Scientist: The target is a carrier domain-containing protein from Actinomycetes.

Target sequence: MWSHGGRRENGVPESNVLDEVVRLIVEVVGEDVLVGIEITPATTFSDDLGLESIEFVALADRLRERYGDKVDLVAFLGEMDIDQIMAMTVGRLVDHIEARPVVSTG

Starting binder: SPSEEEALAVIKFLAMFYKHDPKFRAVLEKLKRGEISPKEAIRRLKEVLKDGPPEVREALEAA

In silico complex, binder last:
Amino acid sequence: MWSHGGRRENGVPESNVLDEVVRLIVEVVGEDVLVGIEITPATTFSDDLGLESIEFVALADRLRERYGDKVDLVAFLGEMDIDQIMAMTVGRLVDHIEARPVVSTG
Amino acid sequence: SPSEEEALAVIKFLAMFYKHDPKFRAVLEKLKRGEISPKEAIRRLKEVLKDGPPEVREALEAA
């Protein structure tokens, strides 16, 4: 039995953000391209996935459709320097979506 | 400035895809050392990536 309802208190499904991001990556890249690749929080978009610019745009669009205003990629990229972005992992994007807003009620 | 913030966002977006391109890296290193502004980096990248895919060219034109 999943103890789904009592685990997390932020505004997105618990721990399912990683699964959803992975699912969306598979959708935009294609299962055939990802054969033999395990996507984990440590997987990088650039070096491991070789994500193309159009694929990242599609992923971003799908994430905004799913998570609404919690996905703000301009702010997300603004929080990182260029070196951090070049090494960005799936887990970093998941953390952005899962982040509990400190001043969300503002 | 708003235009500098937009320029930096575009450069960061491009860095995910072009970090291994020698001409991109040359521009990026000058920017990181403060030798050129973000707007000057964009101007140079328009030439470096002139034959890039549409979403790249559109991002550079918007900056």

Colleague: All the structures and outcomes we discuss are a model's predictions, plausible but untested by experiment.

Scientist: What does F17H/L31I do to the binder?

Colleague: It brings a large predicted loss. In the starting design, the binder's Phe17, on helix 1, rests against the target's Leu51, Glu52, Ser53 and Phe56, while Leu31, on helix 2, only grazes target Ile82. The variant has no reliable placement on the target. A smaller, more polar ring may suit that patch poorly, but the two mutations aren't tested separately.

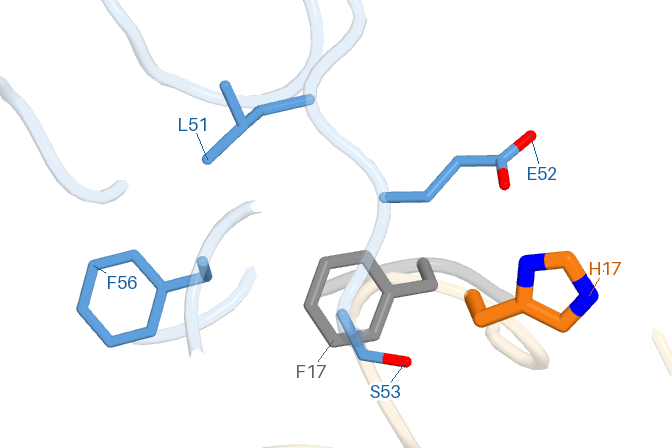
F17H beside target Leu51, Glu52, Ser53 and Phe56, with the old side chain gray, the new one orange and target residues blue. In every panel, a dashed line is a polar contact in that particular model; only those that persist from model to model count as bonds in the text.

Scientist: And A15L/E55R?

Colleague: Predicted affinity falls sharply. The binder's Ala15, on helix 1, sits against target Met86. Its Glu55, on helix 4, touches target Ser53 and Ile54 and hydrogen bonds to the serine and the isoleucine's backbone. No dependable complex emerges, so crowding by leucine and a poor fit for arginine are only possibilities.

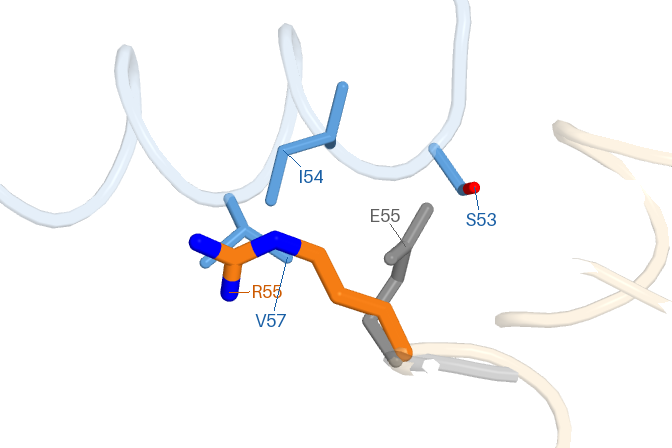
E55R near target Ser53, Ile54 and Val57, with the variant laid onto the earlier design's pose.

Scientist: How does M16F/E55Q fare?

Colleague: It is far inferior by the score. The binder's Met16, on helix 1, nestles among target Phe56, Ile85 and Met88, and its backbone hydrogen bonds to Ser46. A rigid ring might be too bulky there, though glutamine also removes the charge at binder position 55. The modelled pose is too uncertain to tell which matters.

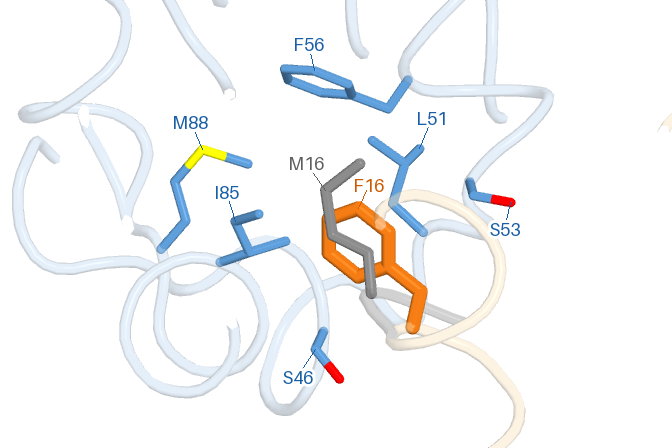
M16F among target Ser46, Phe56, Ile85 and Met88.

Scientist: What about K12A/E55R?

Colleague: That is predicted to impair binding severely. The binder's Lys12, on helix 1, hydrogen bonds to the target backbone at Leu77 and Met80 and lies along Leu77, Ile82 and Ile85. Alanine can't make those side-chain bonds, but there is no trustworthy pose to inspect. Arg55 appears in two large losses, which casts suspicion on it without isolating it.

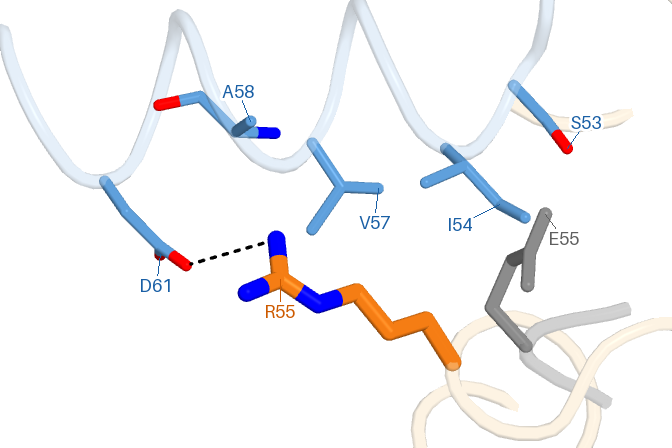
E55R near target Ser53, Ile54, Val57 and Asp61.

Scientist: What happens with K12V/F17M?

Colleague: Another large predicted loss. Valine removes the binder's lysine amine, and methionine replaces the flat ring against target Phe56 with a flexible chain. The model can't place this variant with confidence, so either mutation could be responsible.

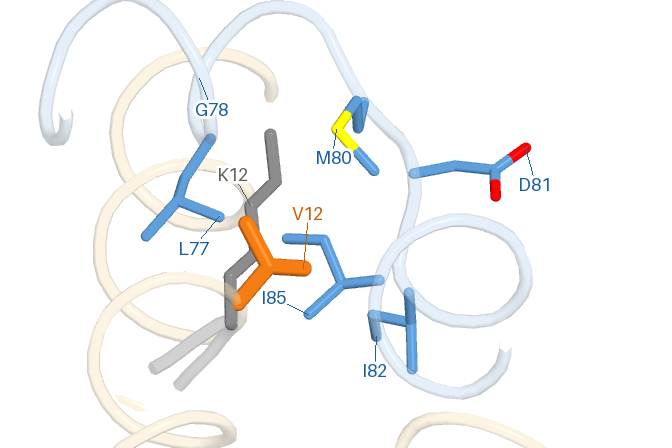
K12V near target Leu77, Met80, Ile82 and Ile85.

Scientist: And two ring swaps, F13H/F17Y?

Colleague: The variant is much inferior by the score. The binder's Phe13, on helix 1, lies against target Phe56 and Val57, and Phe17 shares that same Phe56. Both mutations add polar atoms, which are costly to bury without hydrogen-bond partners. That is an inference, since no convincing pose results.

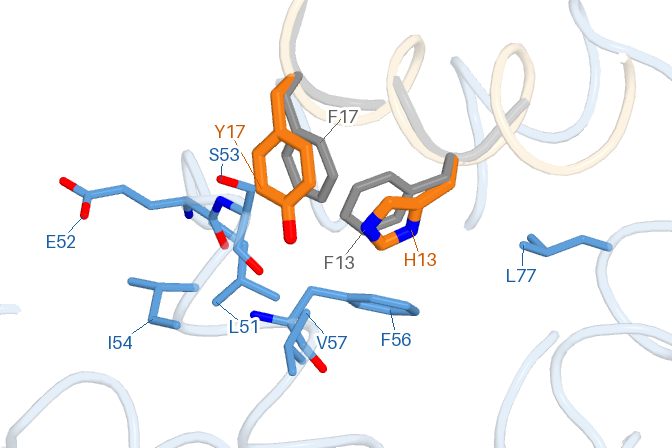
F13H/F17Y near target Leu51, Ser53, Phe56 and Val57, with the variant laid onto the earlier design's pose.

Scientist: How about K12L/F17M?

Colleague: Predicted affinity falls steeply, and the binder's position is again unresolved. Leucine could in principle suit the target's Leu77, Ile82 and Ile85, yet the outcome resembles that with valine. Both variants lose binder Phe17, a plausible common cause, although both also lose Lys12.

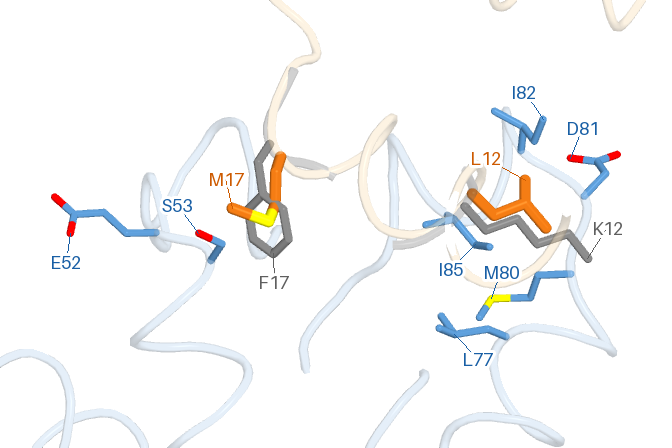
K12L/F17M near target Glu52, Ser53, Leu77, Ile82 and Ile85, with the variant laid onto the earlier design's pose.

Scientist: What does M16L/H20R do?

Colleague: It is predicted to improve binding and becomes the running best. The binder's Leu16 keeps methionine's contacts with target Phe56, Ile85 and Met88, along with the backbone bond to Ser46. In the loop after helix 1, His20 hardly reaches target Asp47, whereas the longer, positively charged Arg20 forms a salt bridge with it. That bridge is a plausible reason, though leucine may contribute too.

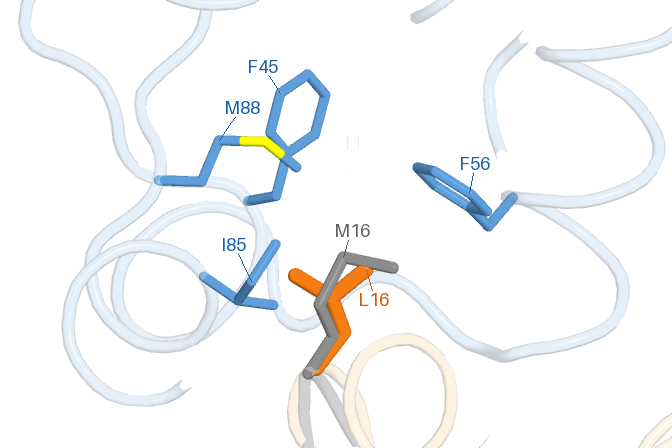
M16L among target Phe45, Phe56, Ile85 and Met88.

Scientist: On that design, what about I11M/L16I?

Colleague: It is about level by the score, so neither mutation is kept. On binder helix 1, Met11 only brushes target Ile82, as Ile11 does. Ile16 retains the contacts with target Ser46, Phe56 and Ile85 but loses Met88. The site seems to tolerate more than one medium-sized aliphatic side chain.

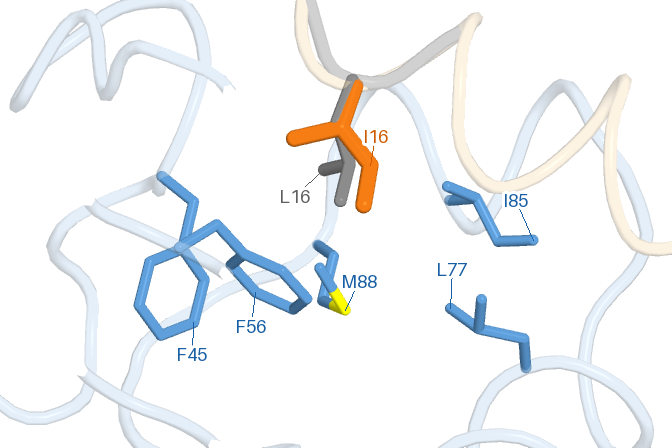
L16I among target Phe45, Phe56, Leu77, Ile85 and Met88.

Scientist: And A15I/V56A?

Colleague: A large predicted loss against the running best. The binder's Ile15 reaches target Ile82 and Ile85 as well as Met86, while Ala56, on helix 4, gives up valine's faint touch on target Ser53. The binder shifts: its Leu16 gains target Leu77 and its Lys32 gains Ile82, but Phe13 leaves target Phe56, and Lys12 loses Ile82 and the bond to Leu77. Extra bulk at position 15 may push the helix out of place, so new contacts come at the expense of old ones.

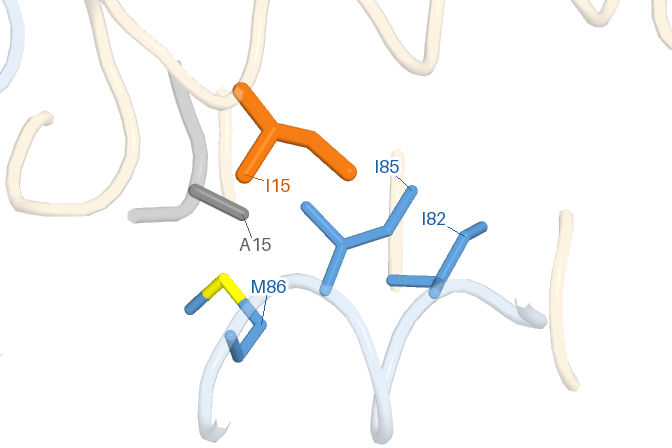
A15I beside target Ile82, Ile85 and Met86.

Scientist: How does F13Y/K19D compare?

Colleague: It is predicted to impair binding greatly. The binder's Lys19, in the loop, forms a salt bridge with target Asp47, touches Met86 and hydrogen bonds to its backbone. Asp19 still touches Met86 and bonds to Ser46, but it puts a negative charge beside Asp47, probably causing repulsion. Binder Tyr13 keeps target Phe56 and loses Val57. The binder's Lys12 also loses Ile82 and its bond to Leu77, and Leu16 loses its bond to Ser46.

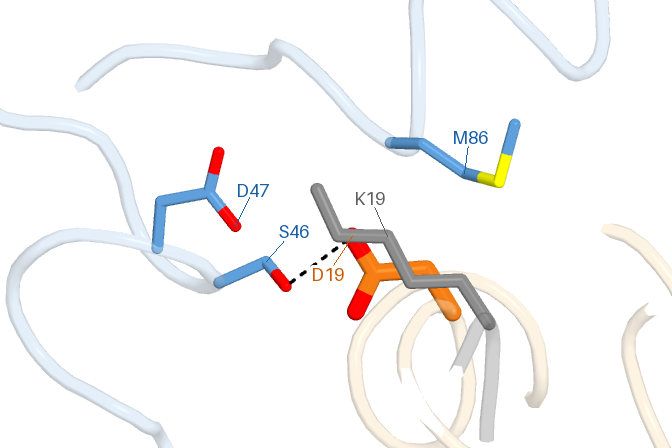
K19D beside target Ser46, Asp47 and Met86.

Scientist: What about F13M/K32R?

Colleague: Predicted affinity falls, though less drastically. On binder helix 2, Arg32 preserves the salt bridge that Lys32 makes with target Asp83. Binder Met13 touches target Phe56 but no longer Val57. Losing the ring's broad surface seems the likelier cause, although it isn't isolated.

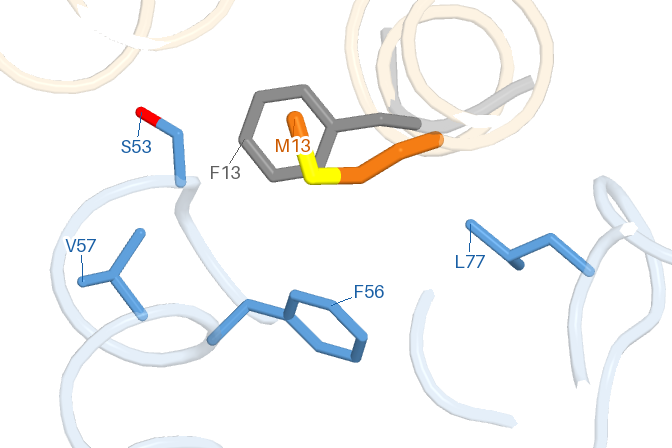
F13M near target Ser53, Phe56, Val57 and Leu77.

Scientist: And F17H/E55M?

Colleague: That is far inferior by the score. In the running best, binder Glu55 touches target Val57 as well as Ser53 and Ile54. Methionine can't reproduce its hydrogen bonds, and histidine again replaces binder Phe17. With no credible pose, the contacts can't explain the result, but His17 now features in two large losses with different partners.

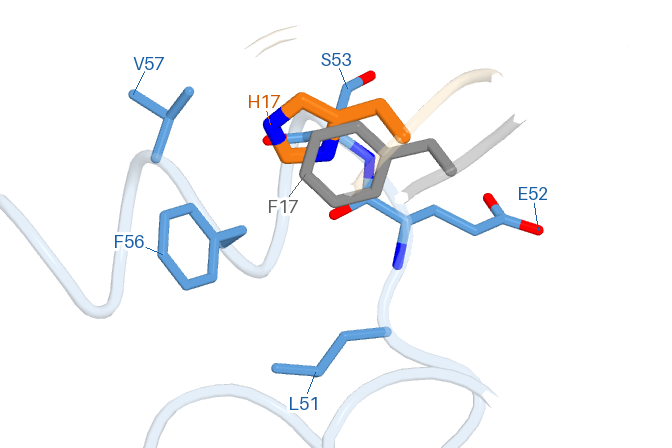
F17H near target Leu51, Glu52, Ser53, Phe56 and Val57.

Scientist: What does A9L/E55I do?

Colleague: It gives a predicted gain, and both mutations join the running best. On binder helix 1, Ala9 scarcely reaches target Val74 and Leu77, while Leu9 settles against Leu77. Binder Ile55 gives up glutamate's hydrogen bonds and rests on target Val57. Elsewhere, binder Lys19 gains target Ser46 and Lys12 loses Ile82. Better nonpolar contact may account for the gain, and the Glu55 bonds appear dispensable here.

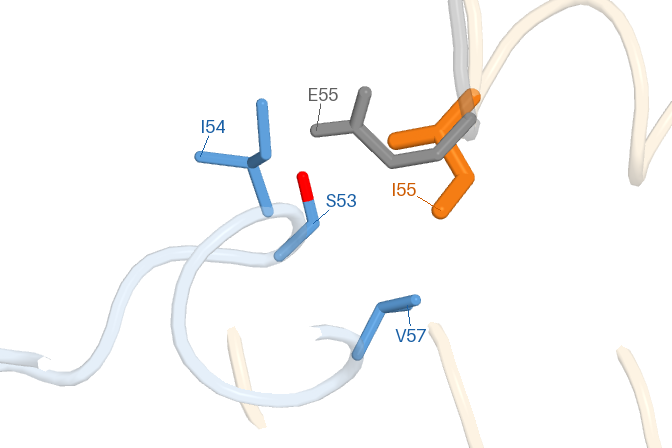
E55I beside target Ser53, Ile54 and Val57.

Scientist: How about K12G/V56E?

Colleague: Predicted affinity rises, and this becomes the running best. The binder's Gly12 loses the bonds to the target backbone at Leu77 and Met80 and only skims Ile82 and Ile85. Binder Glu56 hydrogen bonds to target Ser53, which valine hardly reaches. Helix 1 rearranges its contacts: Leu9 moves from target Leu77 to Val74, Ile11 engages Ile82, and Phe13 trades Val57 for Leu77, while loop Lys19 leaves Ser46.

Glycine may make room for its neighbours, or the new bond may drive the gain. Either way, Lys12 isn't essential here, so its absence alone may not explain the earlier losses.

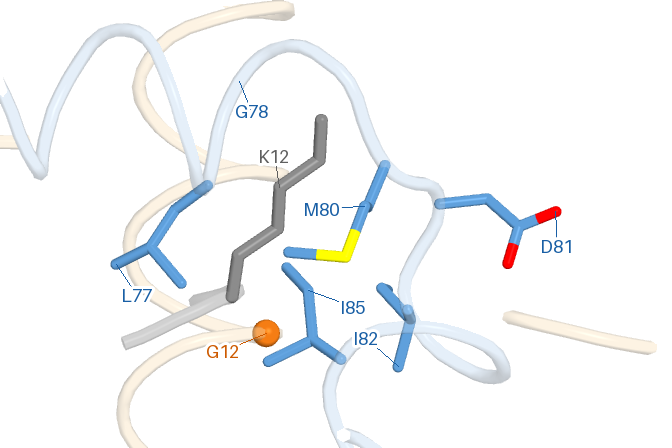
K12G near target Leu77, Met80, Ile82 and Ile85.

Scientist: And F17L/K19Y?

Colleague: It is predicted to impair binding heavily, so the running best stands. Leucine removes the binder's ring from target Leu51, Glu52, Ser53 and Phe56, and tyrosine has no positive charge to offer Asp47. The model finds no reliable arrangement, leaving each mutation's share unknown.

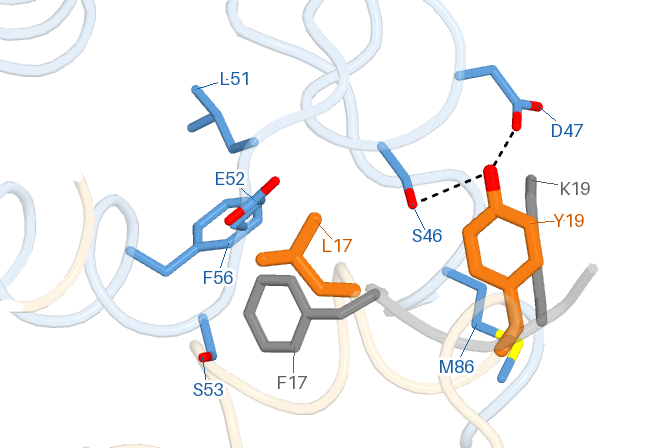
F17L/K19Y near target Asp47, Leu51, Ser53, Phe56 and Met86.

Scientist: Which design is best overall?

Colleague: The one carrying A9L/K12G/M16L/H20R/E55I/V56E. It is far superior to the start by the score, and its interface is modelled with confidence.

Final binder: SPSEEEALLVIGFLALFYKRDPKFRAVLEKLKRGEISPKEAIRRLKEVLKDGPPIEREALEAA

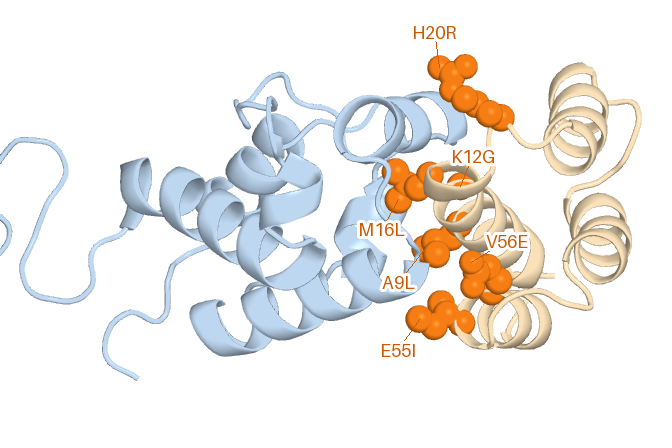
The whole final complex, with the target pale blue, the binder pale orange and the side chains that differ from the start as orange spheres.

Scientist: So what does this target want from a binder?

Colleague: The predictions favor a nonpolar face on binder helix 1. Phe13 covers target Phe56 and Leu77, Phe17 covers Leu51 through Ser53 and Phe56, and a medium aliphatic residue such as Leu16 fits among Phe56, Ile85 and Met88. Binder Leu9, Ile11 and Leu28 extend that face to target Val74, Ile82 and Met86, with small residues at binder positions 12 and 15.

Around it, they favor positive charges: binder Lys19 and Arg20 for target Asp47, and Lys32 for Asp83. On helix 4, binder Ile55 lies against target Ser53, Ile54 and Val57 in the final design, and Glu56 accepts a hydrogen bond from Ser53.

They disfavor replacing either phenylalanine or Lys19, especially with an acid beside target Asp47, as well as bulk at binder position 15, a ring at 16 and arginine at 55. Every mutation came paired with another, so these preferences remain inferences.